Mutating a minibinder against a Devosia HTH crp-type domain-containing protein

The target was the HTH crp-type domain-containing protein from Devosia, possibly just one domain of it.

Target sequence: MSFLSSRFENGLLSRLSVEDLALLGPMERVDLAPQNALEVANRSVESIYFIERGFASVVADDADGGIIEVGLIGPEGMTGLAVVHGVEKTPFSTVVQGGGSAVRVDPEHLRAALADSPSLHQLFMRYAQAFAVQVASTASANGRLLLEQRVARWLLMVGDRLGESFQITHEFLSVMLAVRRAGVTRALQDLEARGLIRTMRGVVAIIDRAGLAEFTNGAYGLAEKEYANLLGPESEPELVEPREPKHYRKVSY

Starting minibinder: DKKDKKDKKDKKKSDKRKEGIMSILKLAFEDFEKEMKEKGASEEMIEEAKKYFEEILKDDEGEFEKEEKLLEEFEKFMEKELKKLQ

In silico complex, binder last:
Amino acid sequence: MSFLSSRFENGLLSRLSVEDLALLGPMERVDLAPQNALEVANRSVESIYFIERGFASVVADDADGGIIEVGLIGPEGMTGLAVVHGVEKTPFSTVVQGGGSAVRVDPEHLRAALADSPSLHQLFMRYAQAFAVQVASTASANGRLLLEQRVARWLLMVGDRLGESFQITHEFLSVMLAVRRAGVTRALQDLEARGLIRTMRGVVAIIDRAGLAEFTNGAYGLAEKEYANLLGPESEPELVEPREPKHYRKVSY
Amino acid sequence: DKKDKKDKKDKKKSDKRKEGIMSILKLAFEDFEKEMKEKGASEEMIEEAKKYFEEILKDDEGEFEKEEKLLEEFEKFMEKELKKLQ
């Protein structure tokens, strides 16, 4: 990793050689405001975004105007994977949920870079695979987990992208998970009662990250490990040992 | 003519690489300028760094080897100036 590529806060751009970075052509840093659409369902991709701060949700619409989040993209990734796959559009929208910043690239320059550089093409295809694993993991979690476990998994994924304390409403989370607001409220209360998170004034703080991850029963961790495996040497931070409460070890009389 | 088409394709590809390298330099300088301000650099220091950066950008001889050297020199300049502000 050269000094210049290391100045990007995006995990894909920072892994490119300077030669491959240059192939992307002009790059522009842009602010990401919440609710900005980075991709619009069934419309041609107009810009490629390499997120540096914040995150965006890939959402699926239903016929009644409801949505569900199917994937998250933050500083580890990019939008515009339709272009990486050689097509112009996708049936999903991608919307900024945590504000921040991104590096914007023209899709035609990305297409040319993909044609000109096998190493750049391979890196972005490995990310596409890692993202597919994240989406598949979410599909599995949606079918197998209890709601409080889905909430725990979501908080960890957002925490990976925003840090371990962030603002969120119960209504927003209920929309993302396609569940009733009251269920989200109860799930958050349960996680707090377990000592895994703390809530106050629309802020959630992750208190026991290892315990929260364990609570997901493996639904969090698979996609994150696969990303690290596929994308290479930018190793994860040293793991924090789970904190085990003494109450779980013994049943008192 | 095949030779003319190849030369035109190579020039177009070289121009895109130059634009990409200039974008990398501009983004790196924006980060550097922000970091200097956060570390308390005077406006005079920032203006001098900006003039140095602008002189690098005026080099319009776009051969790849020259551009690599410019990137390395600018990289060393940024590292040096940031260390002064610790």

All structures and outcomes here were computational predictions, and none was measured experimentally.

Step 1. Lys16Arg and Phe64Pro came first. In the binder's first helix, Lys16 had grazed target Ala22, Gly25 and His109; in its third, Phe64 had leaned on target Glu19. The pair scored far above the start and became the template. Arg16 formed a salt bridge with target Asp116, hydrogen-bonded to the Leu23 backbone and lay against Gly25, His109 and Ala112. Its broad guanidinium group plausibly anchored this end. Pro64 made no lasting contact, but binder Glu68 no longer sat near the like-charged target Glu19, so either mutation could have contributed.

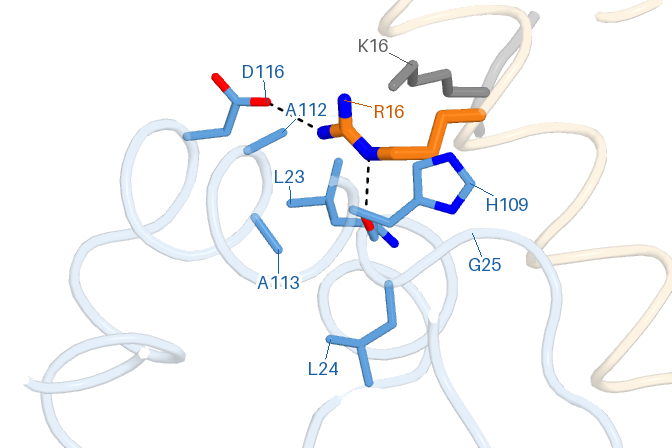
Lys16Arg near target Leu23, His109 and Asp116, with the old side chain gray, the new one orange and target residues blue. In every panel, a dashed line is a polar contact in that particular model; only those that persist from model to model count as bonds in the text.

Step 2. Glu19Phe and Phe32Val altered first-helix residues that had rested on target Pro26 and brushed target Arg7, respectively. The score hardly moved, and the template stayed. Both replacements kept those contacts, so an aromatic ring beside Pro26 brought no evident gain.

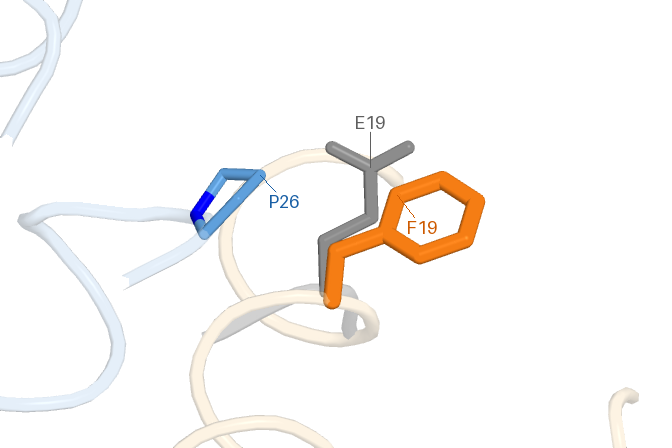
Glu19Phe beside target Pro26.

Step 3. Leu27Asp replaced a first-helix contact with target Phe8 and Arg29, while Glu79Asp shortened a third-helix residue touching target Phe3. This design was inferior by the score. Asp27 formed salt bridges with target Arg7 and Arg29 but left Phe8, and Asp79 lost Phe3. The new charge pairs probably could not repay the lost nonpolar packing.

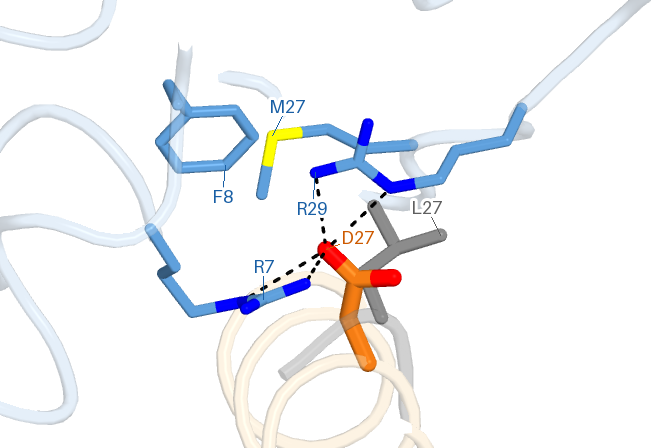
Leu27Asp among target Arg7, Phe8, Met27 and Arg29.

Step 4. Lys13Asn and Arg16Tyr changed two first-helix residues that had both reached target Leu23 and Asp116. By the model, the result was less likely to bind. Asn13 hydrogen-bonded to Asp116, while Tyr16 touched only target His109. Removing two positive charges beside an aspartate was the likely cost.

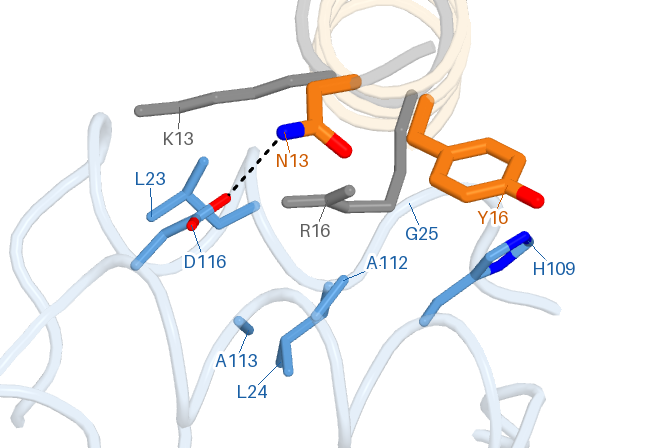
Arg16Tyr and Lys13Asn near target Leu23, His109 and Asp116.

Step 5. Arg16Phe, at the salt bridge to target Asp116, was paired with Arg17Glu, whose arginine had only skimmed target Ala22. The variant scored far below the template. Glu17 touched target Leu23, and Phe16 lay along Leu24, Gly25, Pro26 and His109. A phenyl ring could supply neither arginine's salt bridge nor its hydrogen bond, which probably mattered; binder Lys13 lost its contacts too.

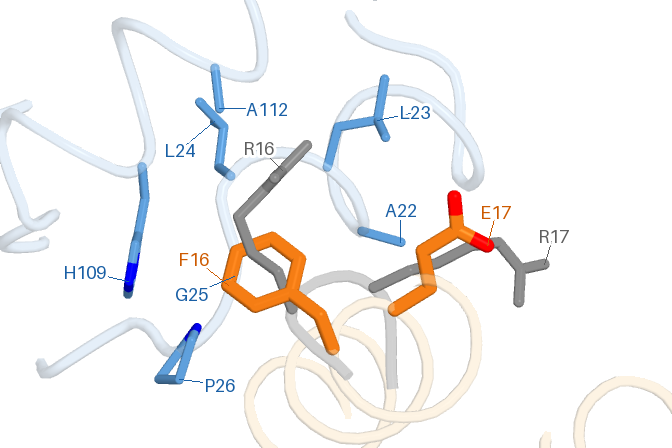
Arg16Phe and Arg17Glu near target Leu23, Gly25, Pro26 and His109.

Step 6. Arg17Glu returned with Glu19Leu, at the positions beside target Ala22 and Pro26. The pair was expected to make little difference and was not kept. Glu17 met target Ala22 and Leu23, and Leu19 stayed on Pro26. This tolerance pointed to Arg16Phe as the main problem in step 5.

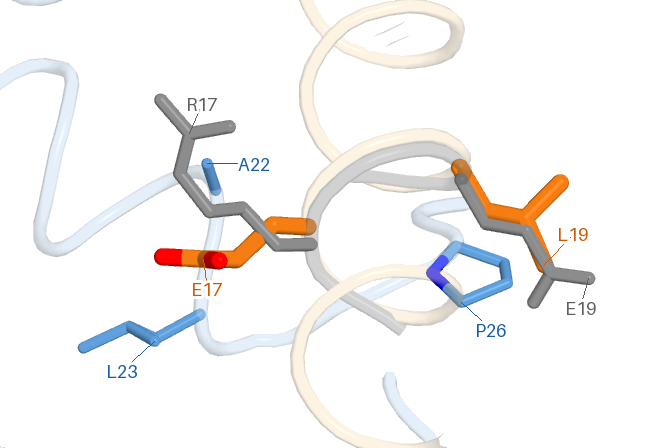
Glu19Leu and Arg17Glu beside target Ala22, Leu23 and Pro26.

Step 7. Gly20Phe and Leu82Val came next. In the first helix, Gly20 had lightly touched target Ala22 and the Gly25 to Met27 loop; in the third, Leu82 had grazed target Arg7. Together the mutations were expected to hurt. Val82 lost steady contact, Phe20 pressed against target Leu21, Ala22, Gly25 and Met27, and the binder shifted. The ring may have wedged apart surfaces that glycine had let sit close.

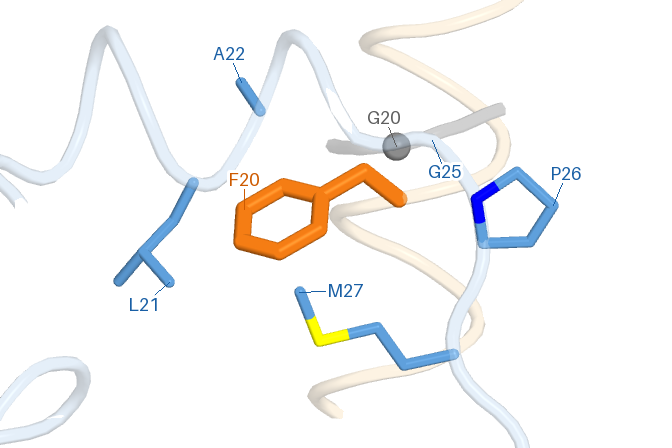
Gly20Phe against target Leu21, Ala22, Gly25 and Met27.

Step 8. Lys13Glu reversed a charge beside target Leu23 and Asp116. Ser23Asp changed a first-helix residue that had touched target Pro26 and Met27 and hydrogen-bonded to the Met27 backbone. The model rated binding much less likely. Asp23 preserved serine's contacts, whereas Glu13 put a negative charge near Asp116. Repulsion was the most visible explanation, though Asp23 may have shared the blame.

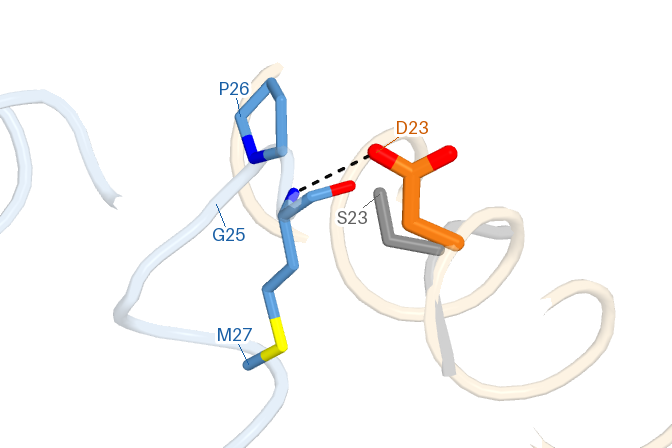
Ser23Asp beside target Gly25, Pro26 and Met27.

Step 9. Ser23Val replaced the serine bonded to the target's Met27 backbone, and Leu71Val shortened a third-helix contact with target Leu4. By the score, this was far inferior. Val71 still reached Leu4, but Val23 lost both the hydrogen bond and target Pro26. Valine's lack of a polar group was a plausible cause.

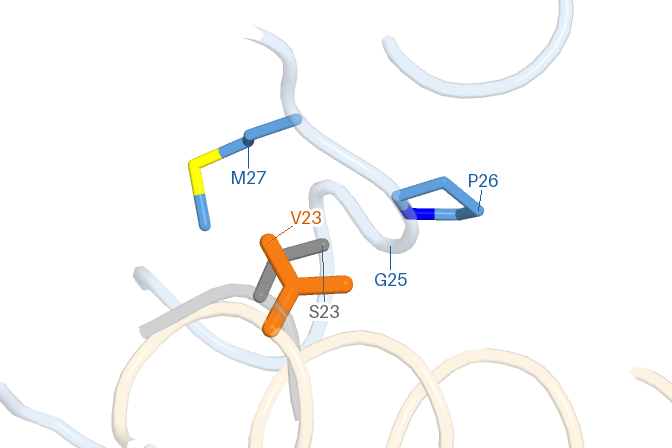
Ser23Val next to target Gly25, Pro26 and Met27.

Step 10. Met78Leu and Glu79Lys changed third-helix neighbors that had both rested against target Phe3. The design scored above the template and replaced it. Both new residues stayed on Phe3, while binder Leu71 and Glu75 let go of target Leu4. Leucine and lysine's hydrocarbon stem can both suit an aromatic ring, but the contacts did not explain the gain.

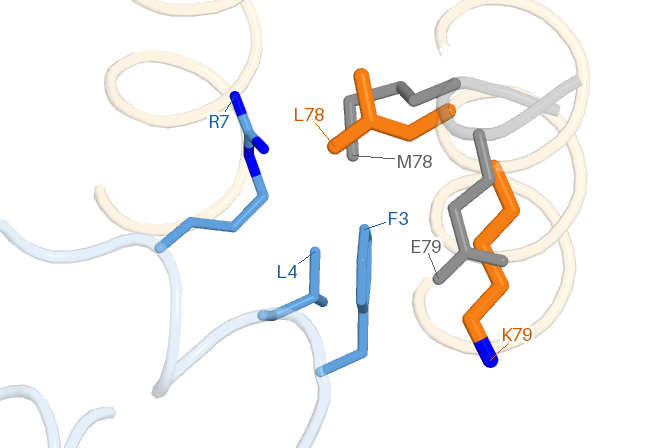
Met78Leu and Glu79Lys near target Phe3, Leu4 and Arg7.

Step 11. Asp10Glu, at a first-helix position without lasting target contact, was combined with Glu19Leu, over target Pro26. The result scored level with the new template, which was retained. Glu10 found no partner and Leu19 kept Pro26, again suggesting that position 19 was permissive.

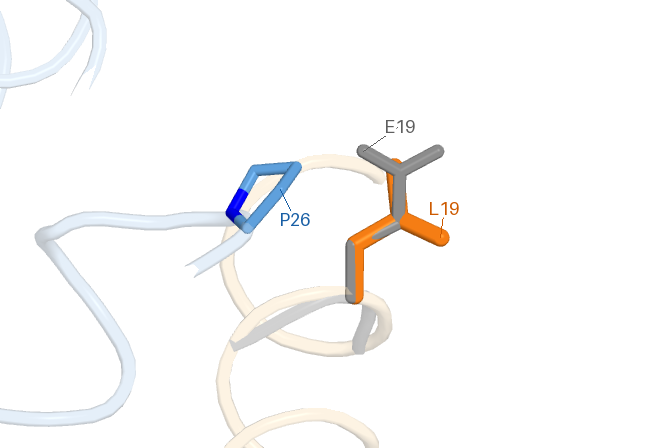
Glu19Leu next to target Pro26.

Step 12. Arg17Lys changed the light contact with target Ala22, and Leu27Ile changed a residue now nestled among target Phe8, Met27, Arg29 and Val103. Binding was about equally likely, by the model, so the template stood. Lys17 gained a salt bridge to target Glu19, while Ile27 held all of leucine's partners except Arg29. A similarly sized aliphatic side chain apparently sufficed.

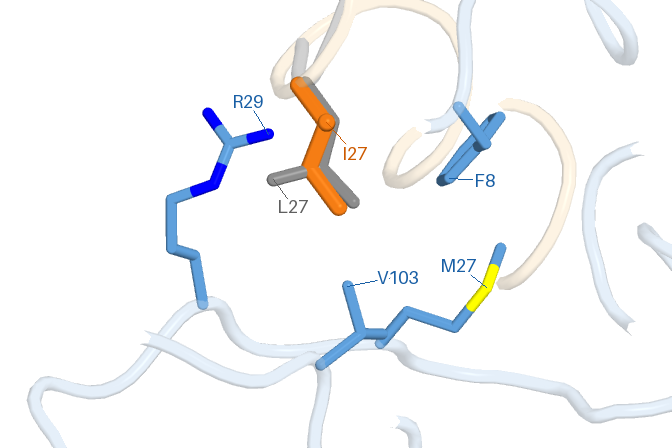
Leu27Ile among target Phe8, Met27, Arg29 and Val103.

Step 13. Arg17Lys, beside target Ala22, was tried with Ala28Leu, at a first-helix site with no regular target contact. This combination was expected to hurt considerably. Lys17 again paired with target Glu19, and Leu28 reached target Leu4 and Arg7. However, binder Ile24 lost target Ala22 and Met27, and binder Glu30 lost its salt bridge to target Arg29. Since Lys17 had been tolerated in step 12, crowding by Leu28 was the likelier cause.

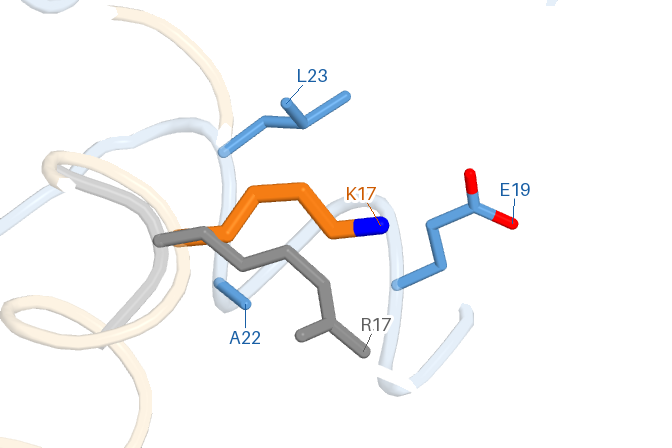
Arg17Lys near target Glu19, Ala22 and Leu23.

Step 14. Glu19Tyr and Leu27Phe placed rings where the binder had met target Pro26 and the patch around target Phe8 and Val103. The variant scored below the template. Tyr19 stayed on Pro26, and Phe27 added target Glu28 to leucine's partners, but binder Ser23 lost Pro26 and binder Glu30 lost target Arg29. Position 19 had already accepted a ring, so Phe27 was probably too bulky.

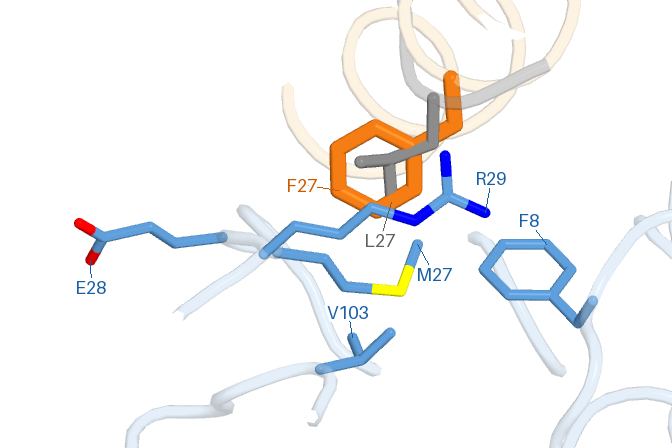
Leu27Phe among target Phe8, Met27, Glu28, Arg29 and Val103.

Step 15. Gly20Gln added a side chain facing the target's Gly25 loop, and Leu78Gly removed one from target Phe3. The design was far less likely to bind, by the model. Gln20 hydrogen-bonded to the Gly25 backbone, but the binder shifted and its Arg16 lost the bond to target Leu23. Gly78 scarcely reached Phe3. Crowding at position 20 and lost packing at 78 could both have contributed, as could glycine's tendency to loosen helices.

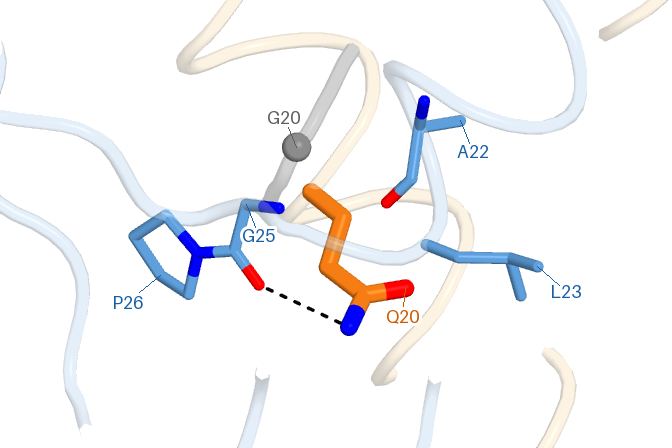
Gly20Gln near target Ala22, Leu23, Gly25 and Pro26.

Step 16. Glu35Ile and Lys39Met changed the first helix, where Glu35 had formed a salt bridge with target Arg7 and Lys39 had lacked a stable partner. The pair was inferior by the score. Ile35 only brushed Arg7 and Met39 remained unengaged, making the missing salt bridge the simplest explanation.

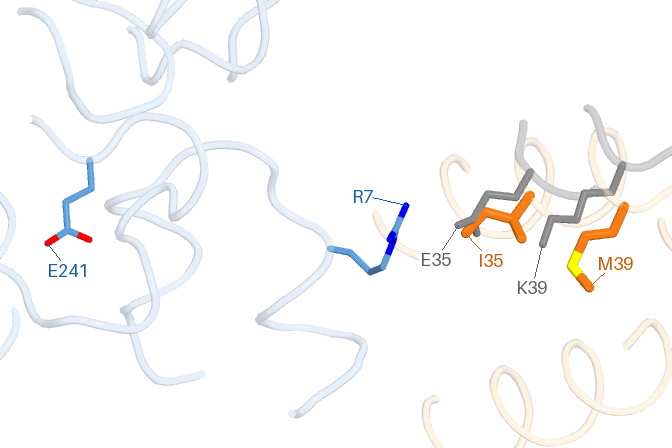
Glu35Ile and Lys39Met with target Arg7 and Glu241.

Step 17. Arg16Phe, at the link to target Leu23 and Asp116, was combined with Lys79Ile, on target Phe3. These mutations were expected to hurt. Ile79 kept Phe3, while Phe16 again gave up arginine's polar bonds and binder Lys13 lost Asp116. As in steps 4 and 5, a ring seemed a poor substitute for arginine.

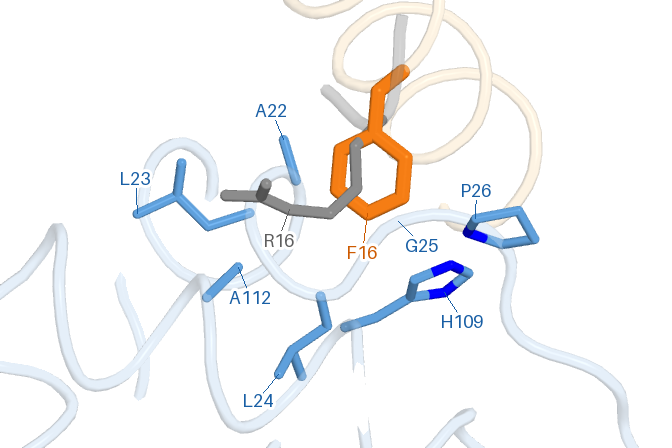
Arg16Phe near target Leu24, Gly25, Pro26 and His109.

The best design was the template from step 10, carrying Lys16Arg, Phe64Pro, Met78Leu and Glu79Lys. It scored far above the start, with a confidently predicted interface.

Final sequence: DKKDKKDKKDKKKSDRRKEGIMSILKLAFEDFEKEMKEKGASEEMIEEAKKYFEEILKDDEGEPEKEEKLLEEFEKFLKKELKKLQ

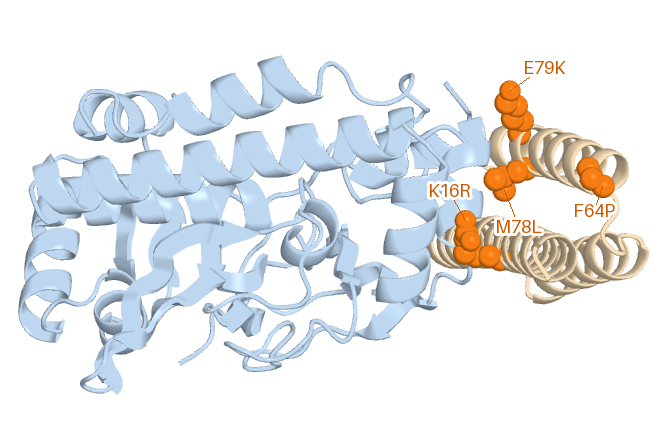
The final complex, with the target pale blue, the binder pale orange and the mutated side chains as orange spheres.

Every mutation came paired with another, so preferences at single positions remained inferences. The predictions favored a first helix that matched the target's charges: Lys13 and especially Arg16 toward target Asp116, Glu30 and Asp31 toward target Arg29, and Glu35 toward target Arg7. Between these anchors, they favored a close fit, with glycine at binder position 20, alanine at 28, and Ser23 bonded to the target's Met27 backbone.

The nonpolar contacts came from binder Ile24 against target Leu4, Leu21, Ala22 and Met27, from leucine or isoleucine at 27 against target Phe8 and Val103, and from the third helix, where Leu78 and Lys79 covered target Phe3. Binder positions 17 and 19 appeared flexible in what they accepted. The predictions argued against rings at 16, negative charge at 13, bulk at 20 or 28, aspartate or phenylalanine at 27, and stripping side chains away from target Phe3, even when such a design gained contacts elsewhere.